Nanobody variants against the Fe-S cluster protector protein

Target, the Fe-S cluster protector protein from a Chloroflexota bacterium: MGGGVRSEGPAVSVCSPAASDMSSIVCVRCGRIAEPMSEPPTGGPLGRQVQASVCPDCWAEWREVSGRVIAHYGLNMGNPDHRHQLRELMKEFLNLASGHQDQAGQ

Starting nanobody, numbered sequentially along the chain: QVQLQESGGGLVQAGGSLRLSCAASGSISSIILMGWYRQAPGKEREFVAAILRRGSGLYADSVKGRFTISRDNAKNTVYLQMNSLKPEDTAVYYCAVLLRNSDWDEYWGQGTQVTVSS

Computed backbone of the complex, before any changes:
């Protein structure tokens, strides 16, 4: 029986578009390839982390969830502690588990 | 549809503790946020605490440091550990969930009474 070798030839041909100034990310939340947001969607190191790792669709979902959390659970966005807690929820929602270093350093 | 079963309410002396539980069943795979509200007689309902699947939580100012929200994902159950209870904590406590679906549906429990006596 000499046929123990499995062929691992190319299973799928993927046509990657050529772009002179394109950058793509693999979204840490959904796993899809996407163009990053053109600007950081929030301030500081966390905003740059989100821009570099989260696609616009997943950010839009966060915007929807956070709006409902604020409205339906009665958060006061003038309260800095409520804003901090919401930011920690954002990190979990967007799958930014390593974000402790970014937040704690500022 | 999601069904919520609350338990753990009761009468307790000031300074005491209670643990509320809320078990979710039904179409639970889309639940993204679980939490608790409360309503005292003659007052508007107010947020108490909420938690995401991996443990990040939110707390109202009036309970932070005294109450702890947690969840057991294997049992689809959220808990509210209430310590250092005060008469002002007397209320009906409601479990609530938010679903990630096209309508962002919310479901609420029937409520459980917590009474804190001096």
């Amino acid at each position: 029986m000499g046929g123990g070798v499995r062929s691992e030839g190319p299973a799928v041909s993927v046509c990657s578009p050529a772009a002179s100034d394109m950058s793509s990310i693999v979204c840490v939340r959904c796993g899809r390839i996407a163009e990053p947001m053109s600007e950081p969607p929030t301030g500081g190191p966390l905003g740059r982390q989100v821009q570099a790792s989260v696609c616009p669709d997943c950010w839009a979902e966060w915007r929807e969830v956070s709006g409902r959390v604020i409205a339906h659970y009665g958060l006061n966005m003038g309260n800095p502690d409520h804003r901090h807690q919401l930011r920690e929820l954002m990190k979990e929602f967007l799958n930014l588990a390593s974000g402790h270093q970014d937040q704690a350093g500022q | 549809q999601v069904q919520l079963q609350e338990s753990g309410g009761g009468l307790v002396q000031a300074g005491g503790s209670l643990r509320l539980s809320c078990a979710a069943s039904g179409s639970i795979s889309s639940i993204i946020l679980m939490g608790w509200y409360r309503q005292a007689p003659g007052k508007e309902r107010e947020f108490v605490a909420a938690i995401l699947r991996r443990g990040s939580g939110l707390y109202a100012d009036s309970v932070k440091g005294r109450f702890t929200i947690s969840r057991d994902n294997a049992k689809n159950t959220v808990y509210l550990q209430m310590n250092s209870l005060k008469p002002e904590d007397t209320a009906v406590y409601y479990c609530a969930v938010l679903l990630r679906n096209s309508d962002w549906d919310e479901y609420w429990g029937q409520g459980t009474q917590v009474t804190v006596s001096s």

The structures here are modeled and every effect on binding is predicted from them, with nothing measured.

1. The first design has two swaps in the nanobody's CDR2: leucine in place of Arg54 and proline in place of Gly57. Arg54 lies against the target's Glu92 and hydrogen-bonds with it, while Gly57 grazes target Gln85 and Leu89. The design scores below the starting sequence, which remains the current lead. It has no reliable bound position, and the effects of the two swaps cannot be separated.

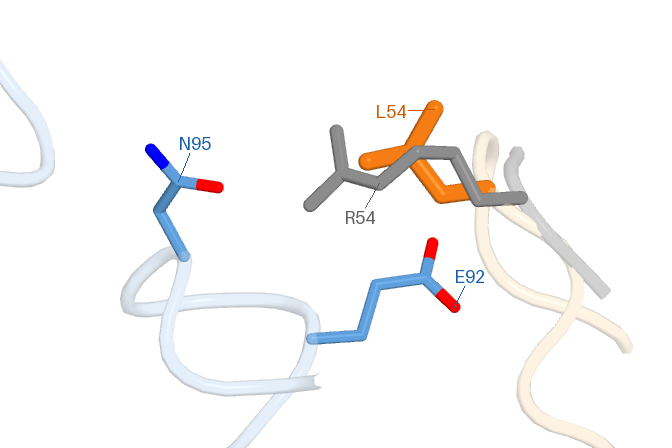
Leucine (orange) in place of Arg54 (gray), with target residues Glu92 and Asn95 in blue. The close-ups each come from a single predicted structure, whose polar contacts are dashed; the text goes by what most predictions agree on, which may be fewer bonds.

2. Isoleucine goes in place of Leu33 in CDR1, and serine in place of Leu58 in CDR2. Leu33 rests on the target's Tyr73, and Leu58 on its Gln85 and Leu89. The predicted effect is negative, and the binder's placement is uncertain. Serine probably gives up nonpolar packing, though the different branching of isoleucine could also contribute.

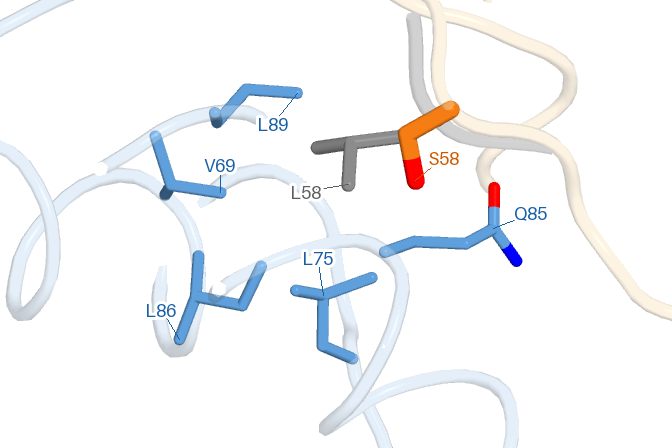
Serine in place of Leu58, overlaid on the earlier pose, with target Val69, Leu75, Gln85, Leu86 and Leu89.

3. This design has methionine in place of Leu52, a CDR2 residue seated against target Leu89, Glu92 and Phe93. It is far superior by the score and becomes the current lead. Met52 touches the same residues, and hydrogen bonds appear elsewhere, from binder Tyr37 to target His72 and from binder Ser56 to the backbone of target Glu88. The flexible, unbranched side chain may fit this largely nonpolar patch more easily, letting the surrounding interface settle.

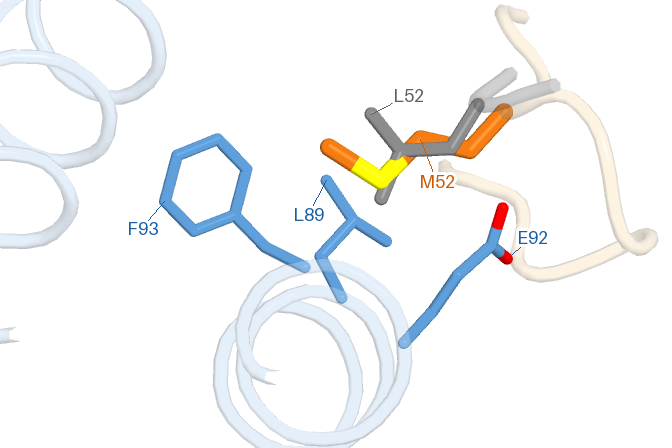
Methionine in place of Leu52, with target Leu89, Glu92 and Phe93.

4. Proline goes in place of Gly55 in CDR2, which in the current lead only brushes the target's Glu92. The design scores far below the lead, and no dependable model of the complex emerges. Glycine allows backbone angles that proline cannot adopt, so the swap plausibly distorts the turn beside Glu92.

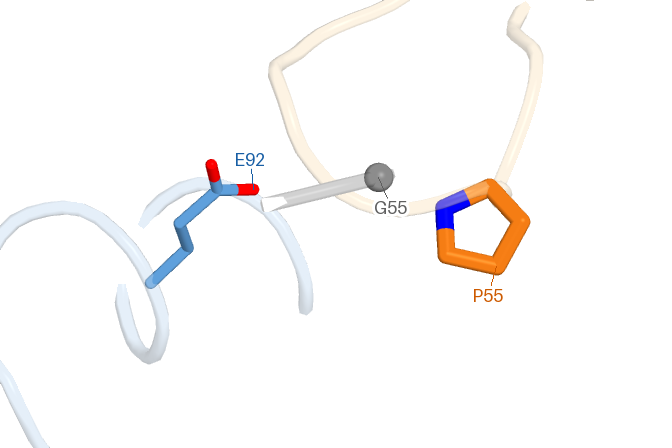
Proline in place of Gly55, with target Glu92.

5. The swap is proline in place of Ser56. This CDR2 serine packs against target Leu89 and Glu92, hydrogen-bonds to Glu92 through both backbone and side chain, and bonds to the backbone of target Glu88. The predicted effect is strongly negative. Pro56 touches only Glu88, and binder Arg53 and Arg54 lose their backbone hydrogen bonds to Glu92, although Arg54 gains a salt bridge to it. Proline has neither a hydroxyl nor an amide hydrogen, which likely undoes a network that the new charge pair cannot replace.

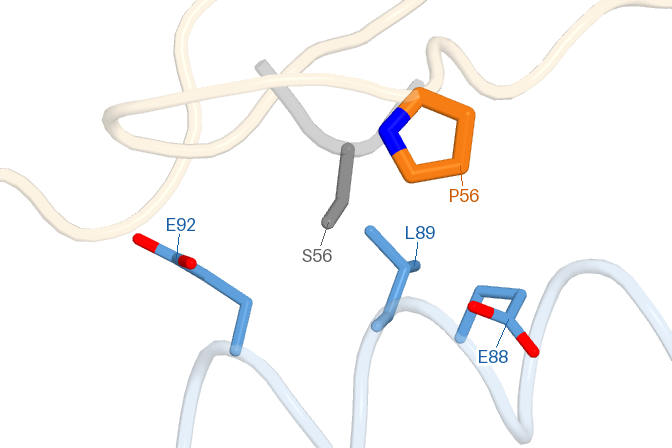
Proline in place of Ser56, with target Glu88, Leu89 and Glu92.

6. Lysine in place of Arg53 comes with methionine in place of Ser56, both in CDR2. The backbone of Arg53 bonds to target Glu92, and Ser56 engages target Glu88, Leu89 and Glu92. By the score this design is far inferior to the current lead, and its binding mode is unresolved. Lysine preserves the charge and the backbone amide, making the lost serine the likelier cause, though the pair does not isolate it.

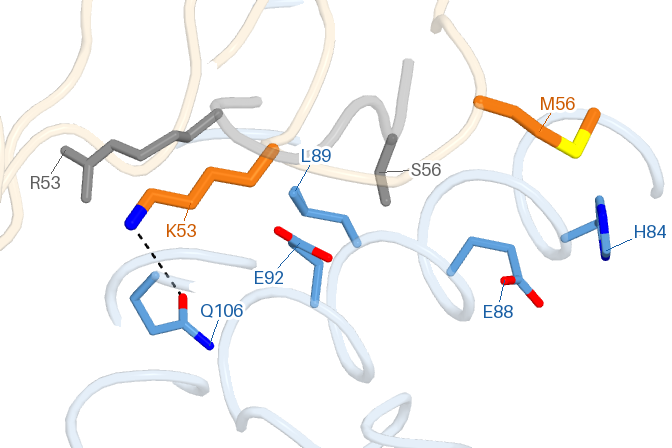
Methionine in place of Ser56 and lysine in place of Arg53, with target residues including Glu88, Leu89 and Glu92.

7. Alanine goes in place of Gly57 in CDR2, and histidine in place of Arg100 in CDR3. Gly57 hardly reaches target Gln85 and Leu89; Arg100 forms a salt bridge with target Glu61 but sits near the like charge of target Arg29. The design scores above the current lead, and both swaps carry forward. Ala57 stays peripheral, while His100 packs against target Glu61, Val65 and Phe93. A mostly neutral ring may add packing and ease repulsion, and alanine may steady its backbone, but neither can be credited alone.

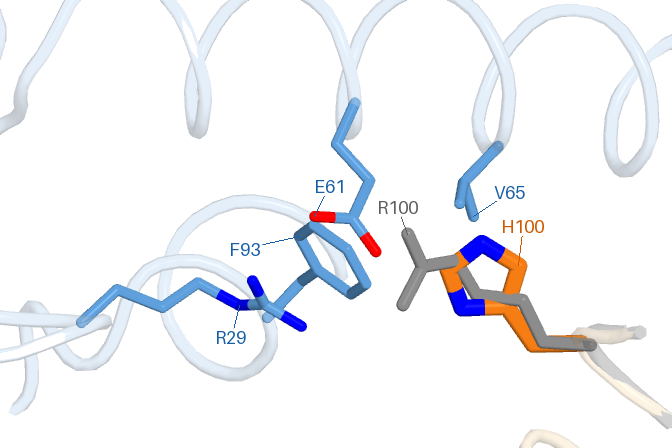
Histidine in place of Arg100, with target Arg29, Glu61, Val65 and Phe93.

8. This design carries tryptophan in place of Leu33, the CDR1 residue lying against the target's Tyr73. It scores far below the current lead. The binder cannot be placed with confidence, so crowding by the much larger indole ring is only an inference.

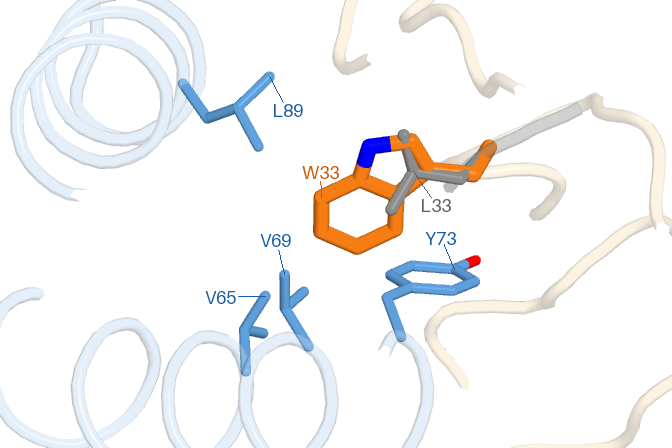
Tryptophan in place of Leu33, with target Val65, Val69, Tyr73 and Leu89.

9. Glutamine goes in place of Leu58 in CDR2, which now contacts target Tyr73 as well as Gln85 and Leu89. The predicted effect is large and negative, with no trustworthy pose to inspect. A polar amide is probably costly to bury against this surface, a reading that also fits the serine in design 2.

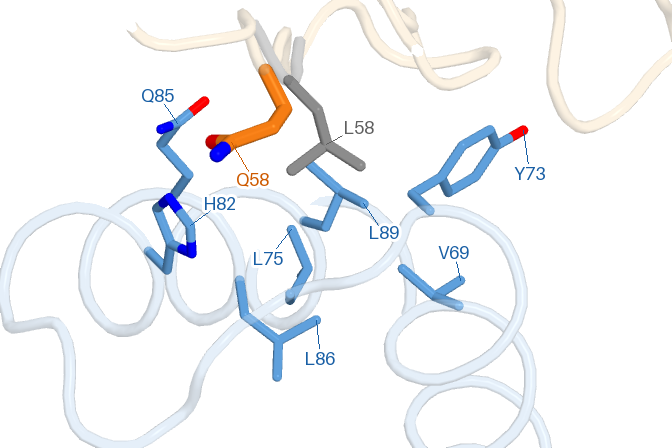
Glutamine in place of Leu58, overlaid on the earlier pose, with target residues including Tyr73, Gln85 and Leu89.

10. The swap is histidine in place of Glu106, a CDR3 residue that hydrogen-bonds to the target's His72. The design is inferior to the current lead by the score. His106 rests against His72 without that bond, and binder Tyr37 also loses its bond to His72. Binder Ile32 parts from target Phe93, and binder His100 from target Val65. The ring seems unable to reproduce glutamate's bonding geometry and may shift the binder.

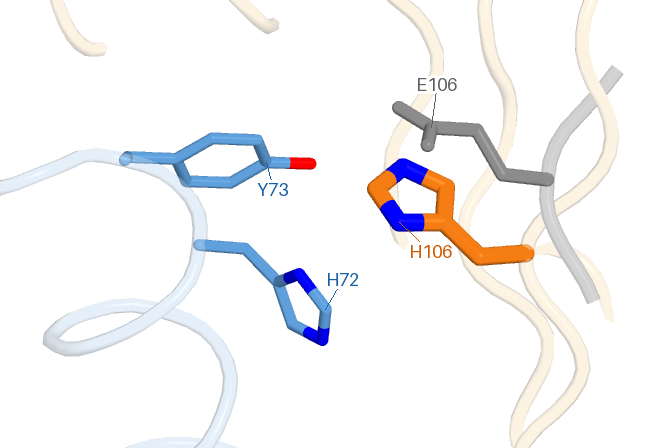
Histidine in place of Glu106, with target His72 and Tyr73.

11. Leucine in place of Ala50 in CDR2 is paired with asparagine in place of Glu106 in CDR3. Ala50 touches target Tyr73, and Glu106 bonds to target His72. The pair scores far below the current lead. Leu50 reaches target Tyr73 and Leu89, but Asn106 scarcely meets His72. Binder Leu33 and Leu58 lose Tyr73, and Ser56 loses its bond to target Glu88, while Leu58 and binder Trp104 pick up target Leu75 and Glu61, respectively. Leucine may displace its neighbors and asparagine may be too short; either could account for the drop.

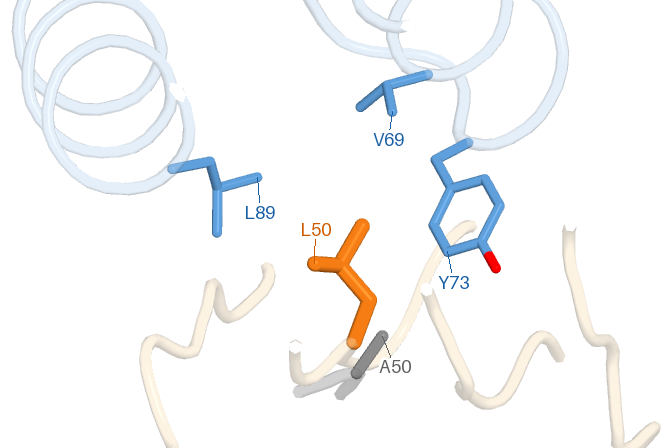
Leucine in place of Ala50, with target Val69, Tyr73 and Leu89.

12. Histidine goes in place of Ser56, the CDR2 residue that bonds to target Glu88 and Glu92 and touches Leu89. The result is far inferior to the current lead by the score. His56 merely leans on Glu88. Binder Ile32 and His100 lose target Val65, and Trp104 loses target Glu64, although binder Glu106 gains a salt bridge to target Arg68 and binder Trp108 meets target His72. Together with the proline and methionine variants, this suggests that the position needs serine's small size and hydroxyl.

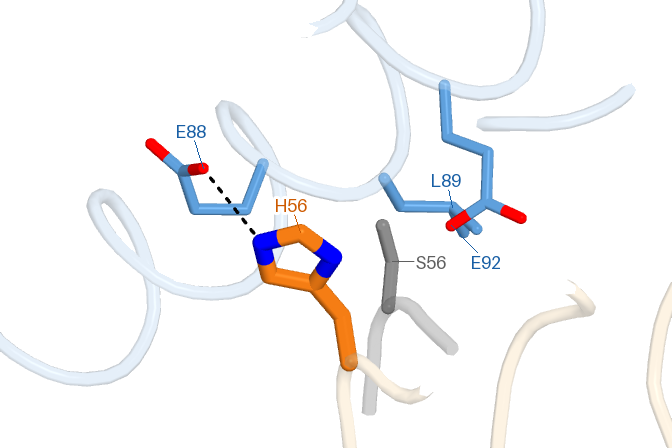
Histidine in place of Ser56, with target Glu88, Leu89 and Glu92.

13. This design has leucine in place of Ala57, which sits in CDR2 at the fringe of target Gln85 and Leu89. The predicted effect is strongly negative. Leu57 makes just as little contact; elsewhere, binder Trp104 gains a hydrogen bond to target Glu64 and His100 loses target Val65. These contacts do not explain so large a drop.

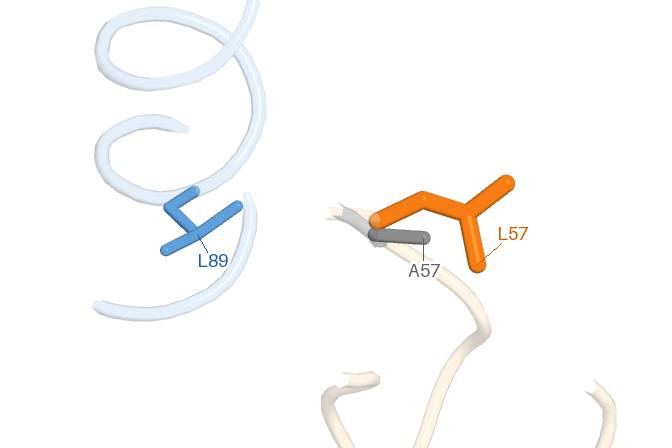
Leucine in place of Ala57, with target Leu89.

14. Leucine goes in place of Ile32, a CDR1 residue packed against target Val65 and Phe93. The design is superior by the score and takes over as the current lead. Leu32 has the same partners, so the contacts alone give no explanation. Moving the branch away from the backbone may allow a more comfortable fit on this nonpolar patch.

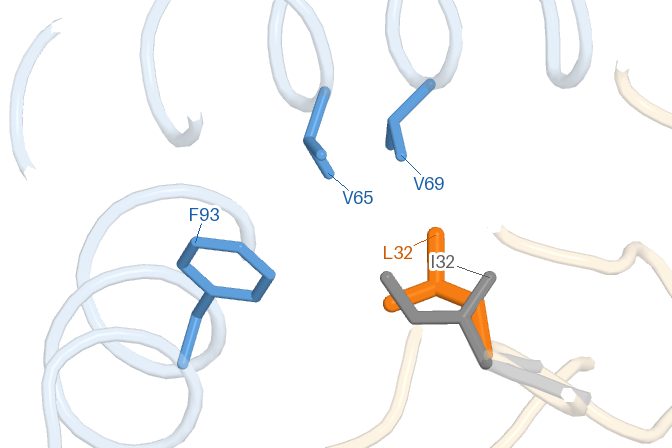
Leucine in place of Ile32, with target Val65, Val69 and Phe93.

15. The swap is glutamine in place of Glu106 in CDR3. In the current lead, the glutamate forms a salt bridge with target Arg68 and both touches and hydrogen-bonds to target His72. The design scores about level with the lead, which keeps its glutamate. Gln106 retains only the hydrogen bond. Since histidine and asparagine both lack that bond, it appears to matter more here than the negative charge.

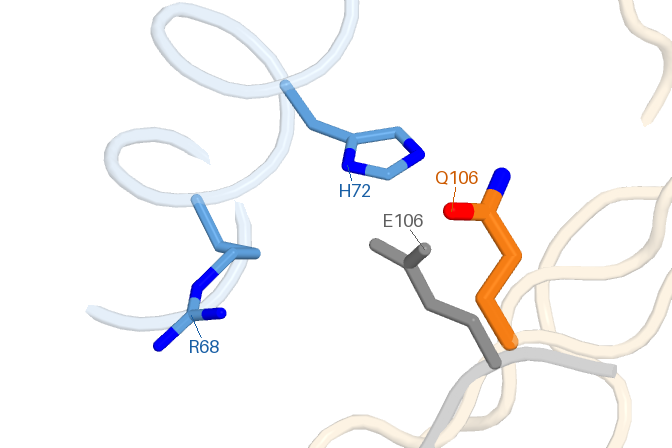
Glutamine in place of Glu106, with target Arg68 and His72.

16. Proline goes in place of Leu33 in CDR1, now in contact with target Tyr73 and Leu89. The design scores far below the current lead. Pro33 keeps both partners and adds a backbone hydrogen bond to Tyr73, and binder Tyr37 gains one to the backbone of target His72. Binder Lys64 no longer packs against target Asp81, and binder Asp61 moves clear of that like charge. These changes do not readily account for the loss; proline may strain the backbone.

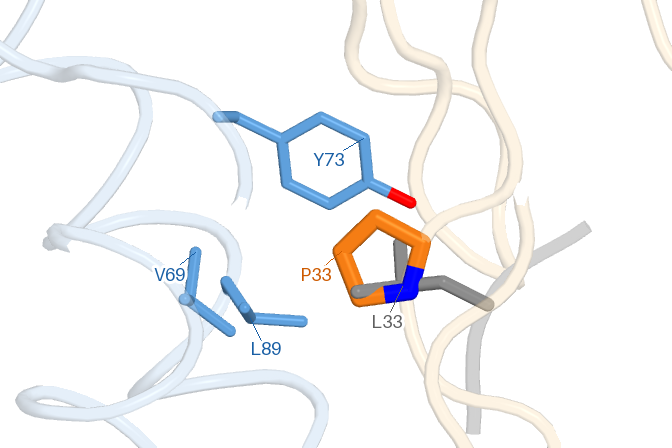
Proline in place of Leu33, with target Val69, Tyr73 and Leu89.

The best design overall is design 14, which combines Leu32, Met52, Ala57 and His100. It scores far above the starting nanobody, and its interface is modeled with confidence.

Its sequence: QVQLQESGGGLVQAGGSLRLSCAASGSISSILLMGWYRQAPGKEREFVAAIMRRGSALYADSVKGRFTISRDNAKNTVYLQMNSLKPEDTAVYYCAVLLHNSDWDEYWGQGTQVTVSS

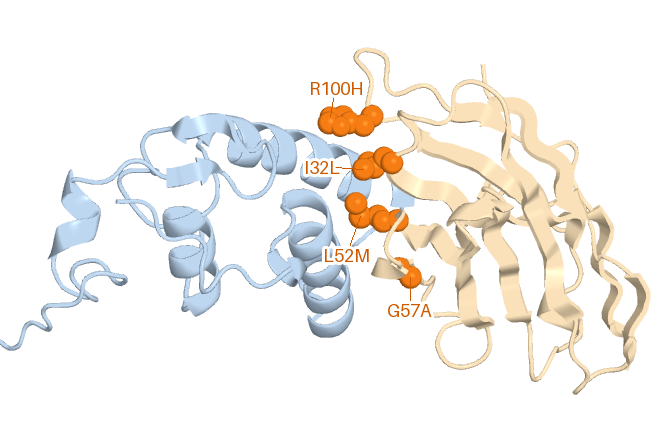
The whole final complex, with the target pale blue, the binder pale orange and the side chains that differ from the start as orange spheres.

Against this target, the predictions favor medium-sized nonpolar side chains over the helical surface formed by its Val65, Tyr73, Leu89 and Phe93. The binder supplies leucines at 32, 33 and 58 and a flexible methionine at 52, supported by a small Ala50 and the framework aromatics Tyr37 and Phe47. His100 joins this packing, though its benefit is seen only together with Ala57.

They also favor preserving the polar anchors. Target Glu92 is held by the backbone of binder residues 53 to 56 and by the Ser56 hydroxyl, an arrangement best served by keeping Gly55 and Ser56. Target His72 takes hydrogen bonds from binder Tyr37 and from position 106, where glutamate and glutamine score alike.

The predictions argue against proline at binder positions 33, 55 and 56, added bulk at 33 and 56, leucine at 57, a polar residue at 58, and side chains at 106 that lose the His72 bond. Enlarging Ala50 is also suspect, although that swap is never tested alone.